The target is a primase-like DNA-binding domain-containing protein from Listeria.

Target sequence: GLGMPKAVEKASSEYKSEMDVITAFIEDCCDVGEKQEVDVKVLYETYREWAKDNGQYLMSNTKFGKELGLKFEKKKTNSRRKYIGVALNKEYFKINMNF

Starting nanobody, numbered sequentially along the chain: QVQLVESGGGSVQAGGSLRLSCAASGNVRSLVVMGWFRQGPGKEREGVASILFDNGYTYYTDSVKGRFTISQDNAKNTIYLQMNSLKPEDTAMYFCAGYTLETFLRGRRNDADYWGRGTQVTVSS

Structure prediction before any mutation:
Amino acid sequence: GLGMPKAVEKASSEYKSEMDVITAFIEDCCDVGEKQEVDVKVLYETYREWAKDNGQYLMSNTKFGKELGLKFEKKKTNSRRKYIGVALNKEYFKINMNF
Amino acid sequence: QVQLVESGGGSVQAGGSLRLSCAASGNVRSLVVMGWFRQGPGKEREGVASILFDNGYTYYTDSVKGRFTISQDNAKNTIYLQMNSLKPEDTAMYFCAGYTLETFLRGRRNDADYWGRGTQVTVSS
Repeated sequence: GLGMPKAVEKASSEYKSEMDVITAFIEDCCDVGEKQEVDVKVLYETYREWAKDNGQYLMSNTKFGKELGLKFEKKKTNSRRKYIGVALNKEYFKINMNF
Repeated sequence: QVQLVESGGGSVQAGGSLRLSCAASGNVRSLVVMGWFRQGPGKEREGVASILFDNGYTYYTDSVKGRFTISQDNAKNTIYLQMNSLKPEDTAMYFCAGYTLETFLRGRRNDADYWGRGTQVTVSS
């Protein structure tokens, strides 16, 4: 159909994808809970691989950290930084470590 | 670089138990997953159990489910394998394995970045 110009339809779709990408990543790859925690670098690199595999918007480390920090508090100890309240989910671990 | 050192192997009668330990040293912060593999006489090395370092999620090969338990001590950078109800077919050299983030994310489960020298487990009838 020609209800919308292709350029407008593409721009609208990309905007929705960008607005929803963090939520989709968390739903696919993470568990959320009070006792969950994950190294900041681990979570970003997992997001990057997930985004590539799923054709999702690929945020920079800085942008991802800013967006994730709006949802989950960061804790710093010595030389490690962790998000609190989120971690890699069991199914994602199982898929990558299935002997 | 990371060094992995296993201990706790030995000989035991069928039905018995053993507990293996693997201490990690060096750049242990590069590790995200650790696990155990084993190699029996004339057989290929096979995965036994693995644990996600950050949150303790585990995975086991089917032949050991319900009998073996992998665990970790975060303060000591050490993992354990509690082996109960041992069978003669569990006889093998047991190796500790360590995975960096890149190896874990790429699904290279049989090609860990770091390996220990192994500890022998022998189960007699």

All structures and changes in binding described here were predicted by computer, and none was measured.

The mutant S50E ranked far lower than the starting design. The small serine, in the binder's CDR2, had rested against target F99, whereas with glutamate no reliable complex emerged. A longer, charged side chain probably found neither room nor adequate solvation beside that aromatic ring.

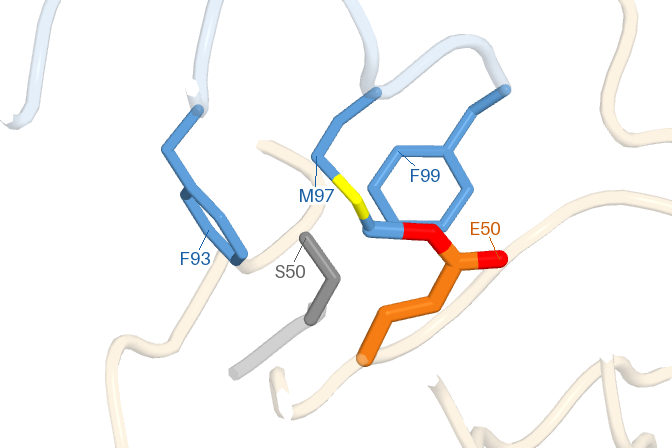
S50E near target F93, M97 and F99, with the old side chain in gray, the new one in orange and target residues in blue. Here and below, any dashes link polar atoms that lie close in one sampled model; the text counts only contacts that most of the models share.

With V33Y+L101N, the modelled interface deteriorated sharply, and the binder's placement became uncertain. V33 in CDR1 had packed against target F93 and M97, and L101 in CDR3 against target V42 and E45. Tyrosine may have crowded the first site, or asparagine may have been too polar for the second, but their effects could not be separated.

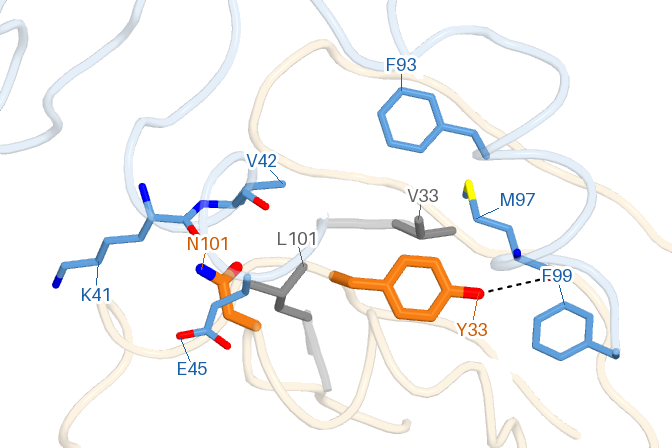
V33Y+L101N, shown with target K41, V42, E45, F93, M97 and F99.

Predicted binding was much weaker for L105R. This CDR3 leucine had lain against the target's helical residues E45, T46, E49 and Y92. Although the glutamates might seem to invite an arginine, the mutant had no dependable binding mode. The leucine was probably using the nonpolar parts of those side chains, a surface that a charged group would cover poorly.

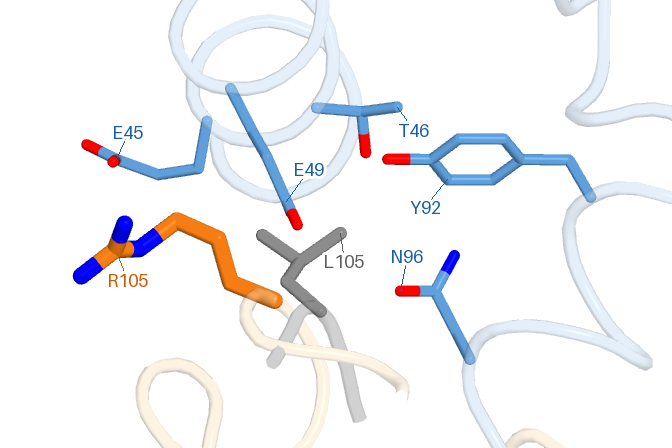
L105R beside target E45, T46, E49, Y92 and N96.

R109K improved the modelled interface and became the best design so far. In CDR3, the arginine had packed against M97, N98 and F99 at the end of the target chain and hydrogen-bonded to the backbone of N98. Lysine kept the packing and bonded to the N98 side chain instead, while binder Y59 lost its own hydrogen bond to that residue. The slimmer side chain may have fitted this spot more easily.

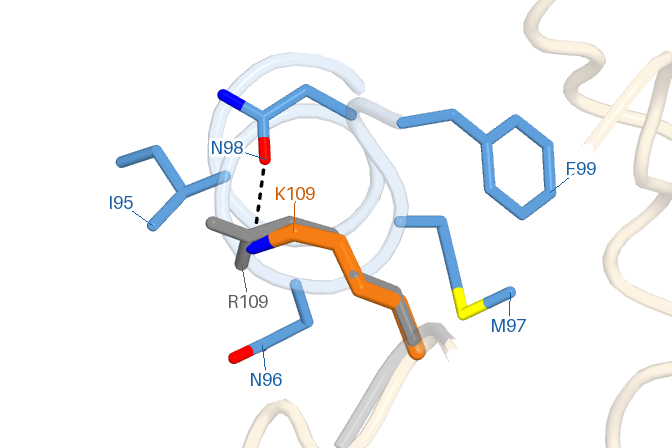
R109K alongside the target segment from I95 to F99.

L101F, made on the R109K background, ranked far lower. Leucine's contacts with target V42 and E45 gave way to a complex that could not be modelled with confidence. Since phenylalanine is also hydrophobic, the likely difficulty was the size and shape of its rigid ring against the target helix.

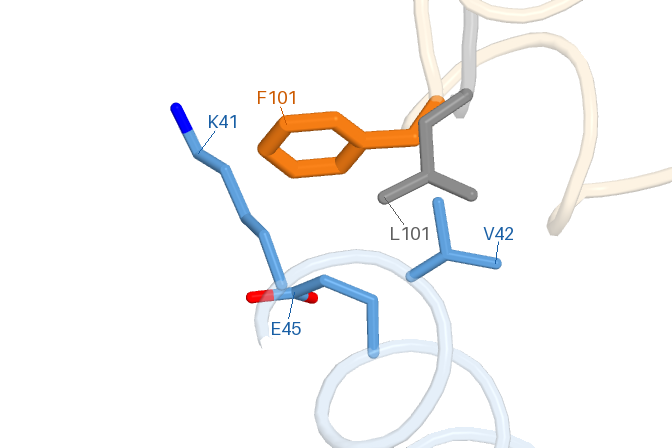
L101F facing target K41, V42 and E45.

Predicted binding was weaker with K109M. Methionine still touched target M97 and F99, and reached N96, but gave up the packing and hydrogen bond with N98. Elsewhere, binder V33 lost contact with target F93 and binder S50 with target F99, while the hydrogen bond to the target's L88 backbone passed from binder N55 to Y57. The cost may have come from this wider loosening.

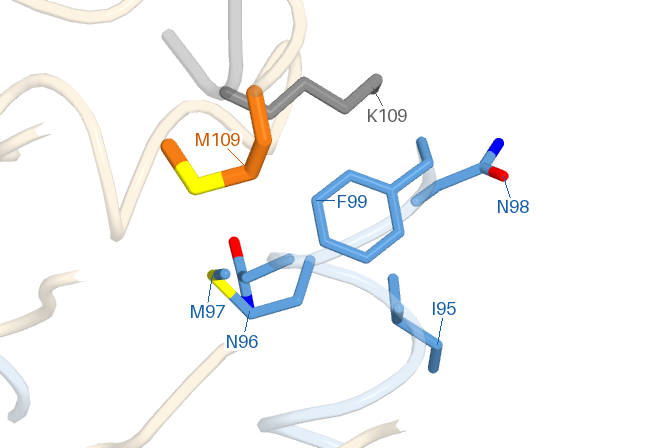
K109M with target I95, N96, M97, N98 and F99.

L31W+I51L left the ranking essentially unchanged, and the substitutions were not kept. Binder position 31 in CDR1 made no persistent target contact as either leucine or tryptophan, and position 51 in CDR2 only grazed target F93 before and after. Both appeared to lie outside the working surface.

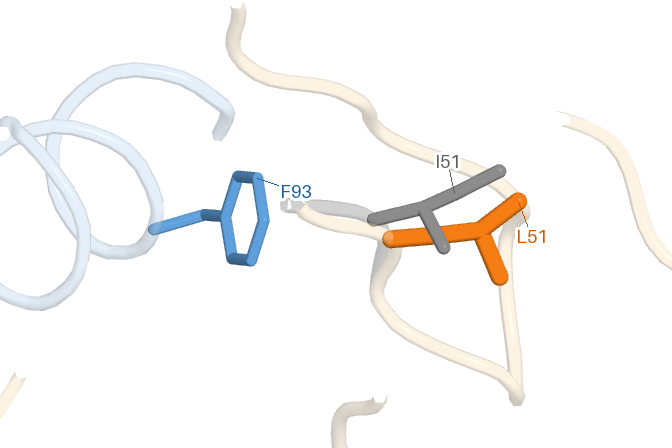
The I51L substitution near target F93.

For F104H, the modelled interface deteriorated severely. The CDR3 phenylalanine had nestled among target L88, Y92, F93, N96 and M97, a largely hydrophobic group. Histidine retained a flat ring, but the mutant could not be placed reliably. Its smaller, more polar ring was presumably a poor filling for this site.

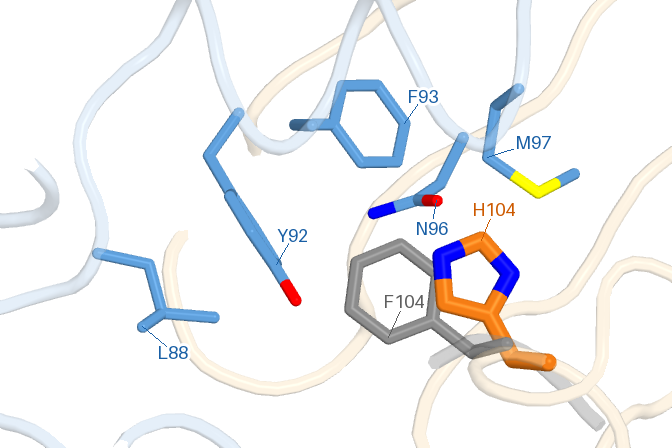
F104H laid onto the earlier design's pose, among target L88, Y92, F93, N96 and M97.

K109I ranked about level with the best design so far, and lysine was retained. Isoleucine packed against target M97 and F99 without engaging N98. Binder S50 lost its contact with target F99, but the backbone of binder T58 gained a hydrogen bond to target K90, and binder Y59 reached target F93. These gains may have offset the losses. Neither a positive charge nor a hydrogen bond to N98 therefore seemed essential at position 109.

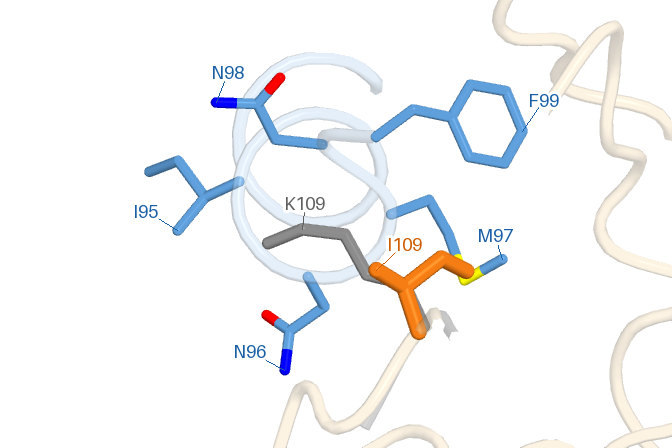
K109I next to target residues I95 through F99.

Y57E made predicted binding much weaker, leaving no well-defined complex. The CDR2 tyrosine had hydrogen-bonded to target D31 and packed against target N89, K90 and F93. Glutamate removed the ring and would have brought a negative charge toward D31, penalties that the nearby K90 apparently could not make up for.

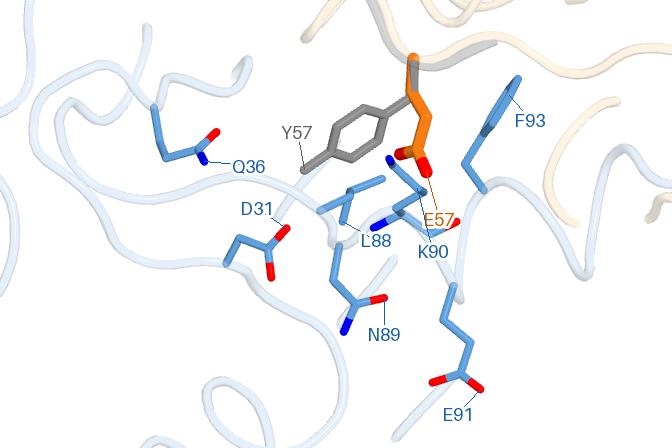
Y57E laid onto the earlier design's pose, near target D31, N89, K90 and F93.

The mutant L52I ranked far lower. Leucine in CDR2 had packed against target F93, and its isomer yielded no trustworthy pose. The contacts alone did not explain so large an effect. Isoleucine branches closer to the backbone, which may have disturbed the loop or its fit against the ring.

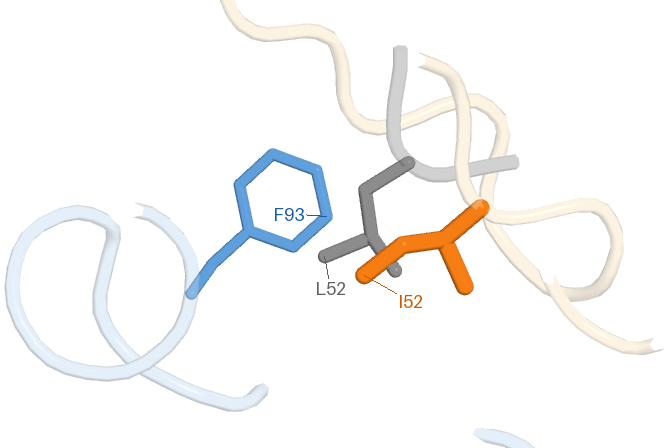
L52I beside target F93.

The modelled interface also deteriorated greatly with V28I+V33A, whose position on the target was uncertain. Binder V28 in CDR1 had made no lasting contact, whereas V33 had touched target F93 and M97. A gap left by the smaller alanine was the more obvious explanation, although an effect of I28 on the loop could not be excluded.

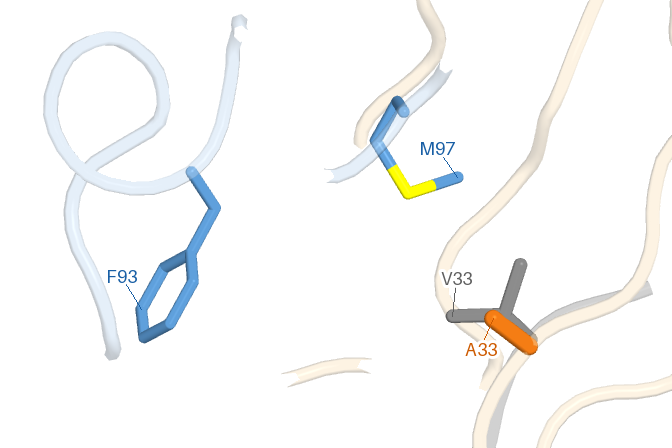
The V33A substitution with target F93 and M97.

Predicted binding was far weaker for V28Y+L101E, and no convincing arrangement of the two proteins was found. With binder V28 making no steady contact, suspicion fell on position 101, where glutamate would have replaced a hydrophobic contact with target V42 and set a like charge beside target E45. The accompanying tyrosine left that attribution open.

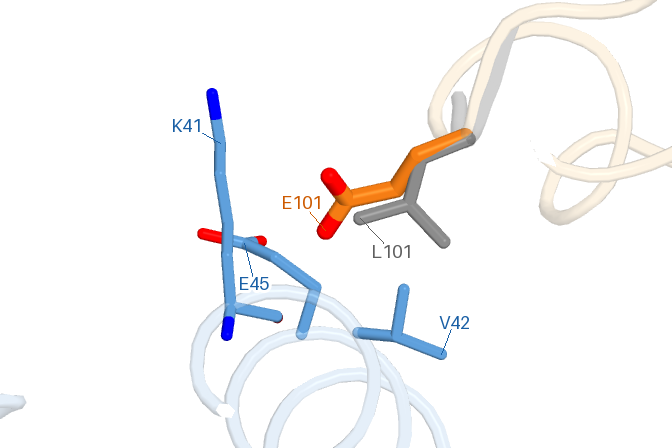
L101E laid onto the earlier design's pose, opposite target K41, V42 and E45.

T58L ranked lower than the best design so far. Threonine and leucine alike only brushed target F93 from this CDR2 position, so direct contacts did not account for the decline. Threonine may have better supported the local backbone between binder Y57 and Y59, both of which engaged the target.

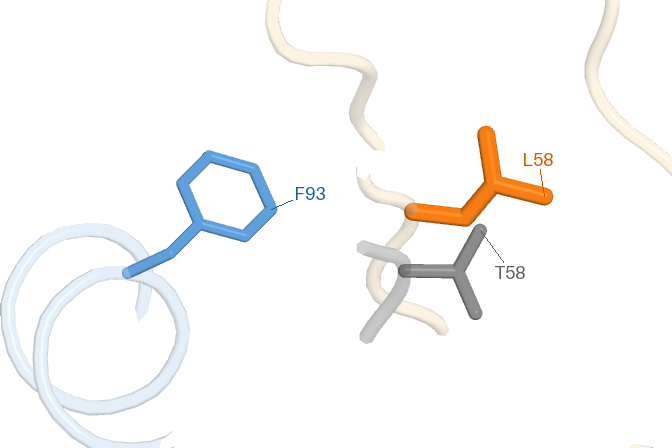
T58L in the vicinity of target F93.

With F104G, predicted binding fell steeply and the pose was no longer credible. Glycine removed the whole side chain that had met target L88, Y92, F93, N96 and M97, and may also have loosened CDR3. Together with the histidine mutant, this suggested that the site needed a large nonpolar occupant.

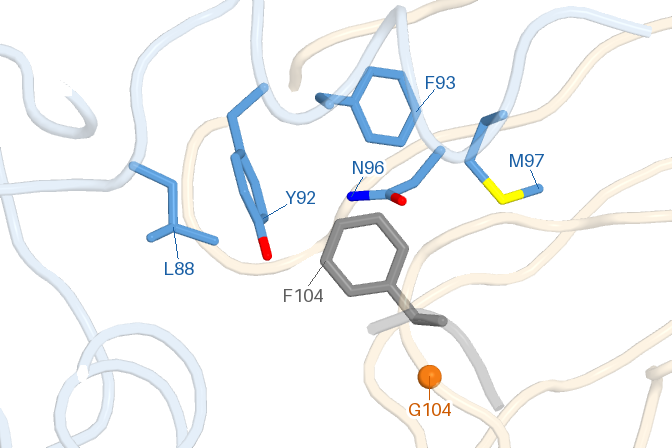
F104G laid onto the earlier design's pose, with target L88, Y92, F93, N96 and M97.

D54E ranked higher and joined R109K in the best design so far. The CDR2 aspartate had hydrogen-bonded to the backbone of target D39. Glutamate preserved that bond and added packing against V38 in the same target strand, probably because its extra methylene extended its reach. The hydrogen bond to the target's L88 backbone meanwhile moved from binder N55 to Y57.

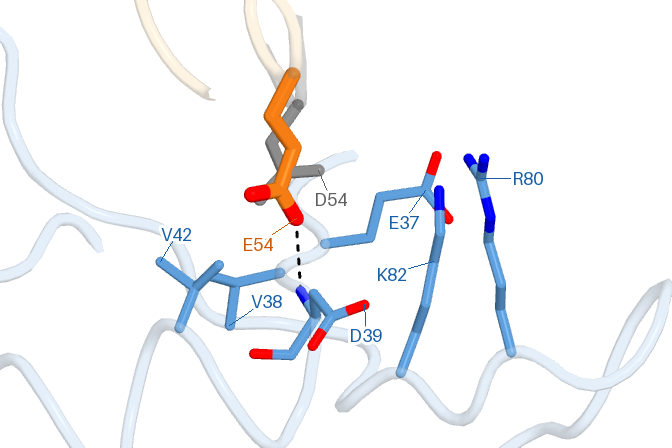
D54E with target E37, V38, D39, V42, R80 and K82.

Y57W+L101F caused a large deterioration of the modelled interface, with no secure pose. Binder Y57 had been bonding to the target's L88 backbone and packing against N89, K90 and F93, while binder L101 had covered target V42 and E45. Because L101F had already been very damaging alone, this mutant said little about tryptophan at position 57.

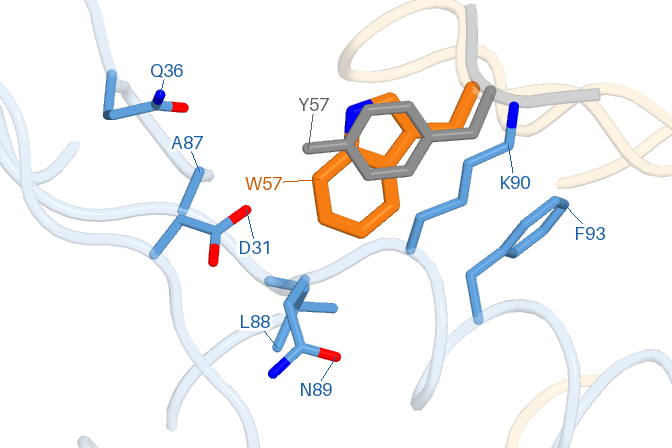
The Y57W substitution near target D31, L88, N89, K90 and F93.

Predicted binding was stronger with F53L+Y57H, and both CDR2 substitutions were kept. Position 53 had no stable target contact with either side chain. H57 retained the tyrosine's packing against target N89, K90 and F93 and its hydrogen bond to the L88 backbone, and added one to the K90 backbone. Binder L52 now also touched target L88, and binder N55 regained its bond to that residue's backbone. The compact, polar ring may have let CDR2 settle more closely, although neither substitution was tested alone.

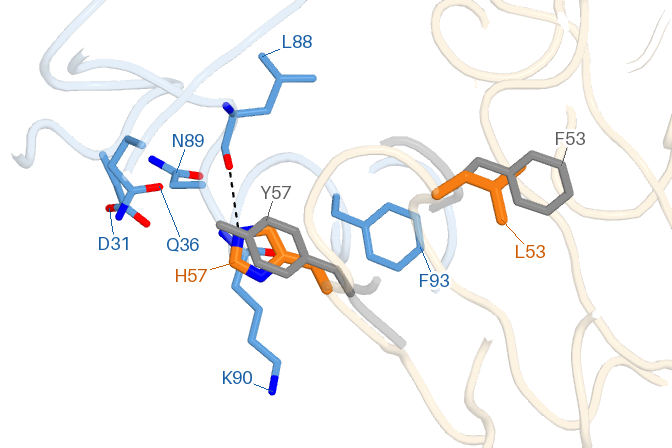
F53L+Y57H, shown with target D31, Q36, L88, N89, K90 and F93.

The best design overall thus carried F53L+D54E+Y57H+R109K. It ranked far higher than the starting nanobody, and its interface was predicted with confidence.

Final sequence: QVQLVESGGGSVQAGGSLRLSCAASGNVRSLVVMGWFRQGPGKEREGVASILLENGHTYYTDSVKGRFTISQDNAKNTIYLQMNSLKPEDTAMYFCAGYTLETFLRGRKNDADYWGRGTQVTVSS

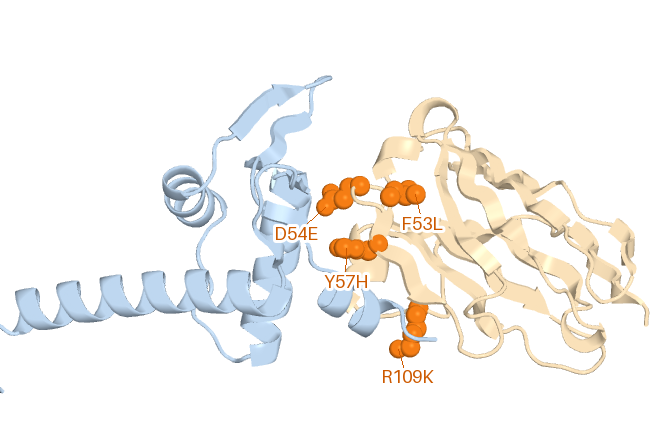
The whole final complex, with the target in pale blue, the binder in pale orange and the side chains that differ from the start as orange spheres.

The predictions favored a binder that closely covered the target's hydrophobic surface around L88, Y92, F93, M97 and F99. Binder F104 supplied a large nonpolar ring at its center, supported by the aliphatic V33 and L52, the small S50 and the aromatic F37, Y59 and Y99, although those aromatics were never varied. The neighboring target helix, bearing V42, E45, T46 and E49, was best served by leucines at binder positions 101 and 105, despite its acidic appearance.

The gains came around this core. The favored design had glutamate at binder position 54, long enough to reach target V38, though its bond to D39 was absent from the final model. Histidine at 57, introduced together with leucine at 53, combined ring packing with hydrogen bonds to the target backbone at L88 and K90. At 109, lysine suited the end of the target chain, and isoleucine did about as well. The predictions argued against new charges at 50, 57 and 105, against a smaller or more polar residue at 104, and against leucine in place of threonine at 58. They also discouraged treating hydrophobic side chains as interchangeable, since even L52I and L101F greatly weakened predicted binding.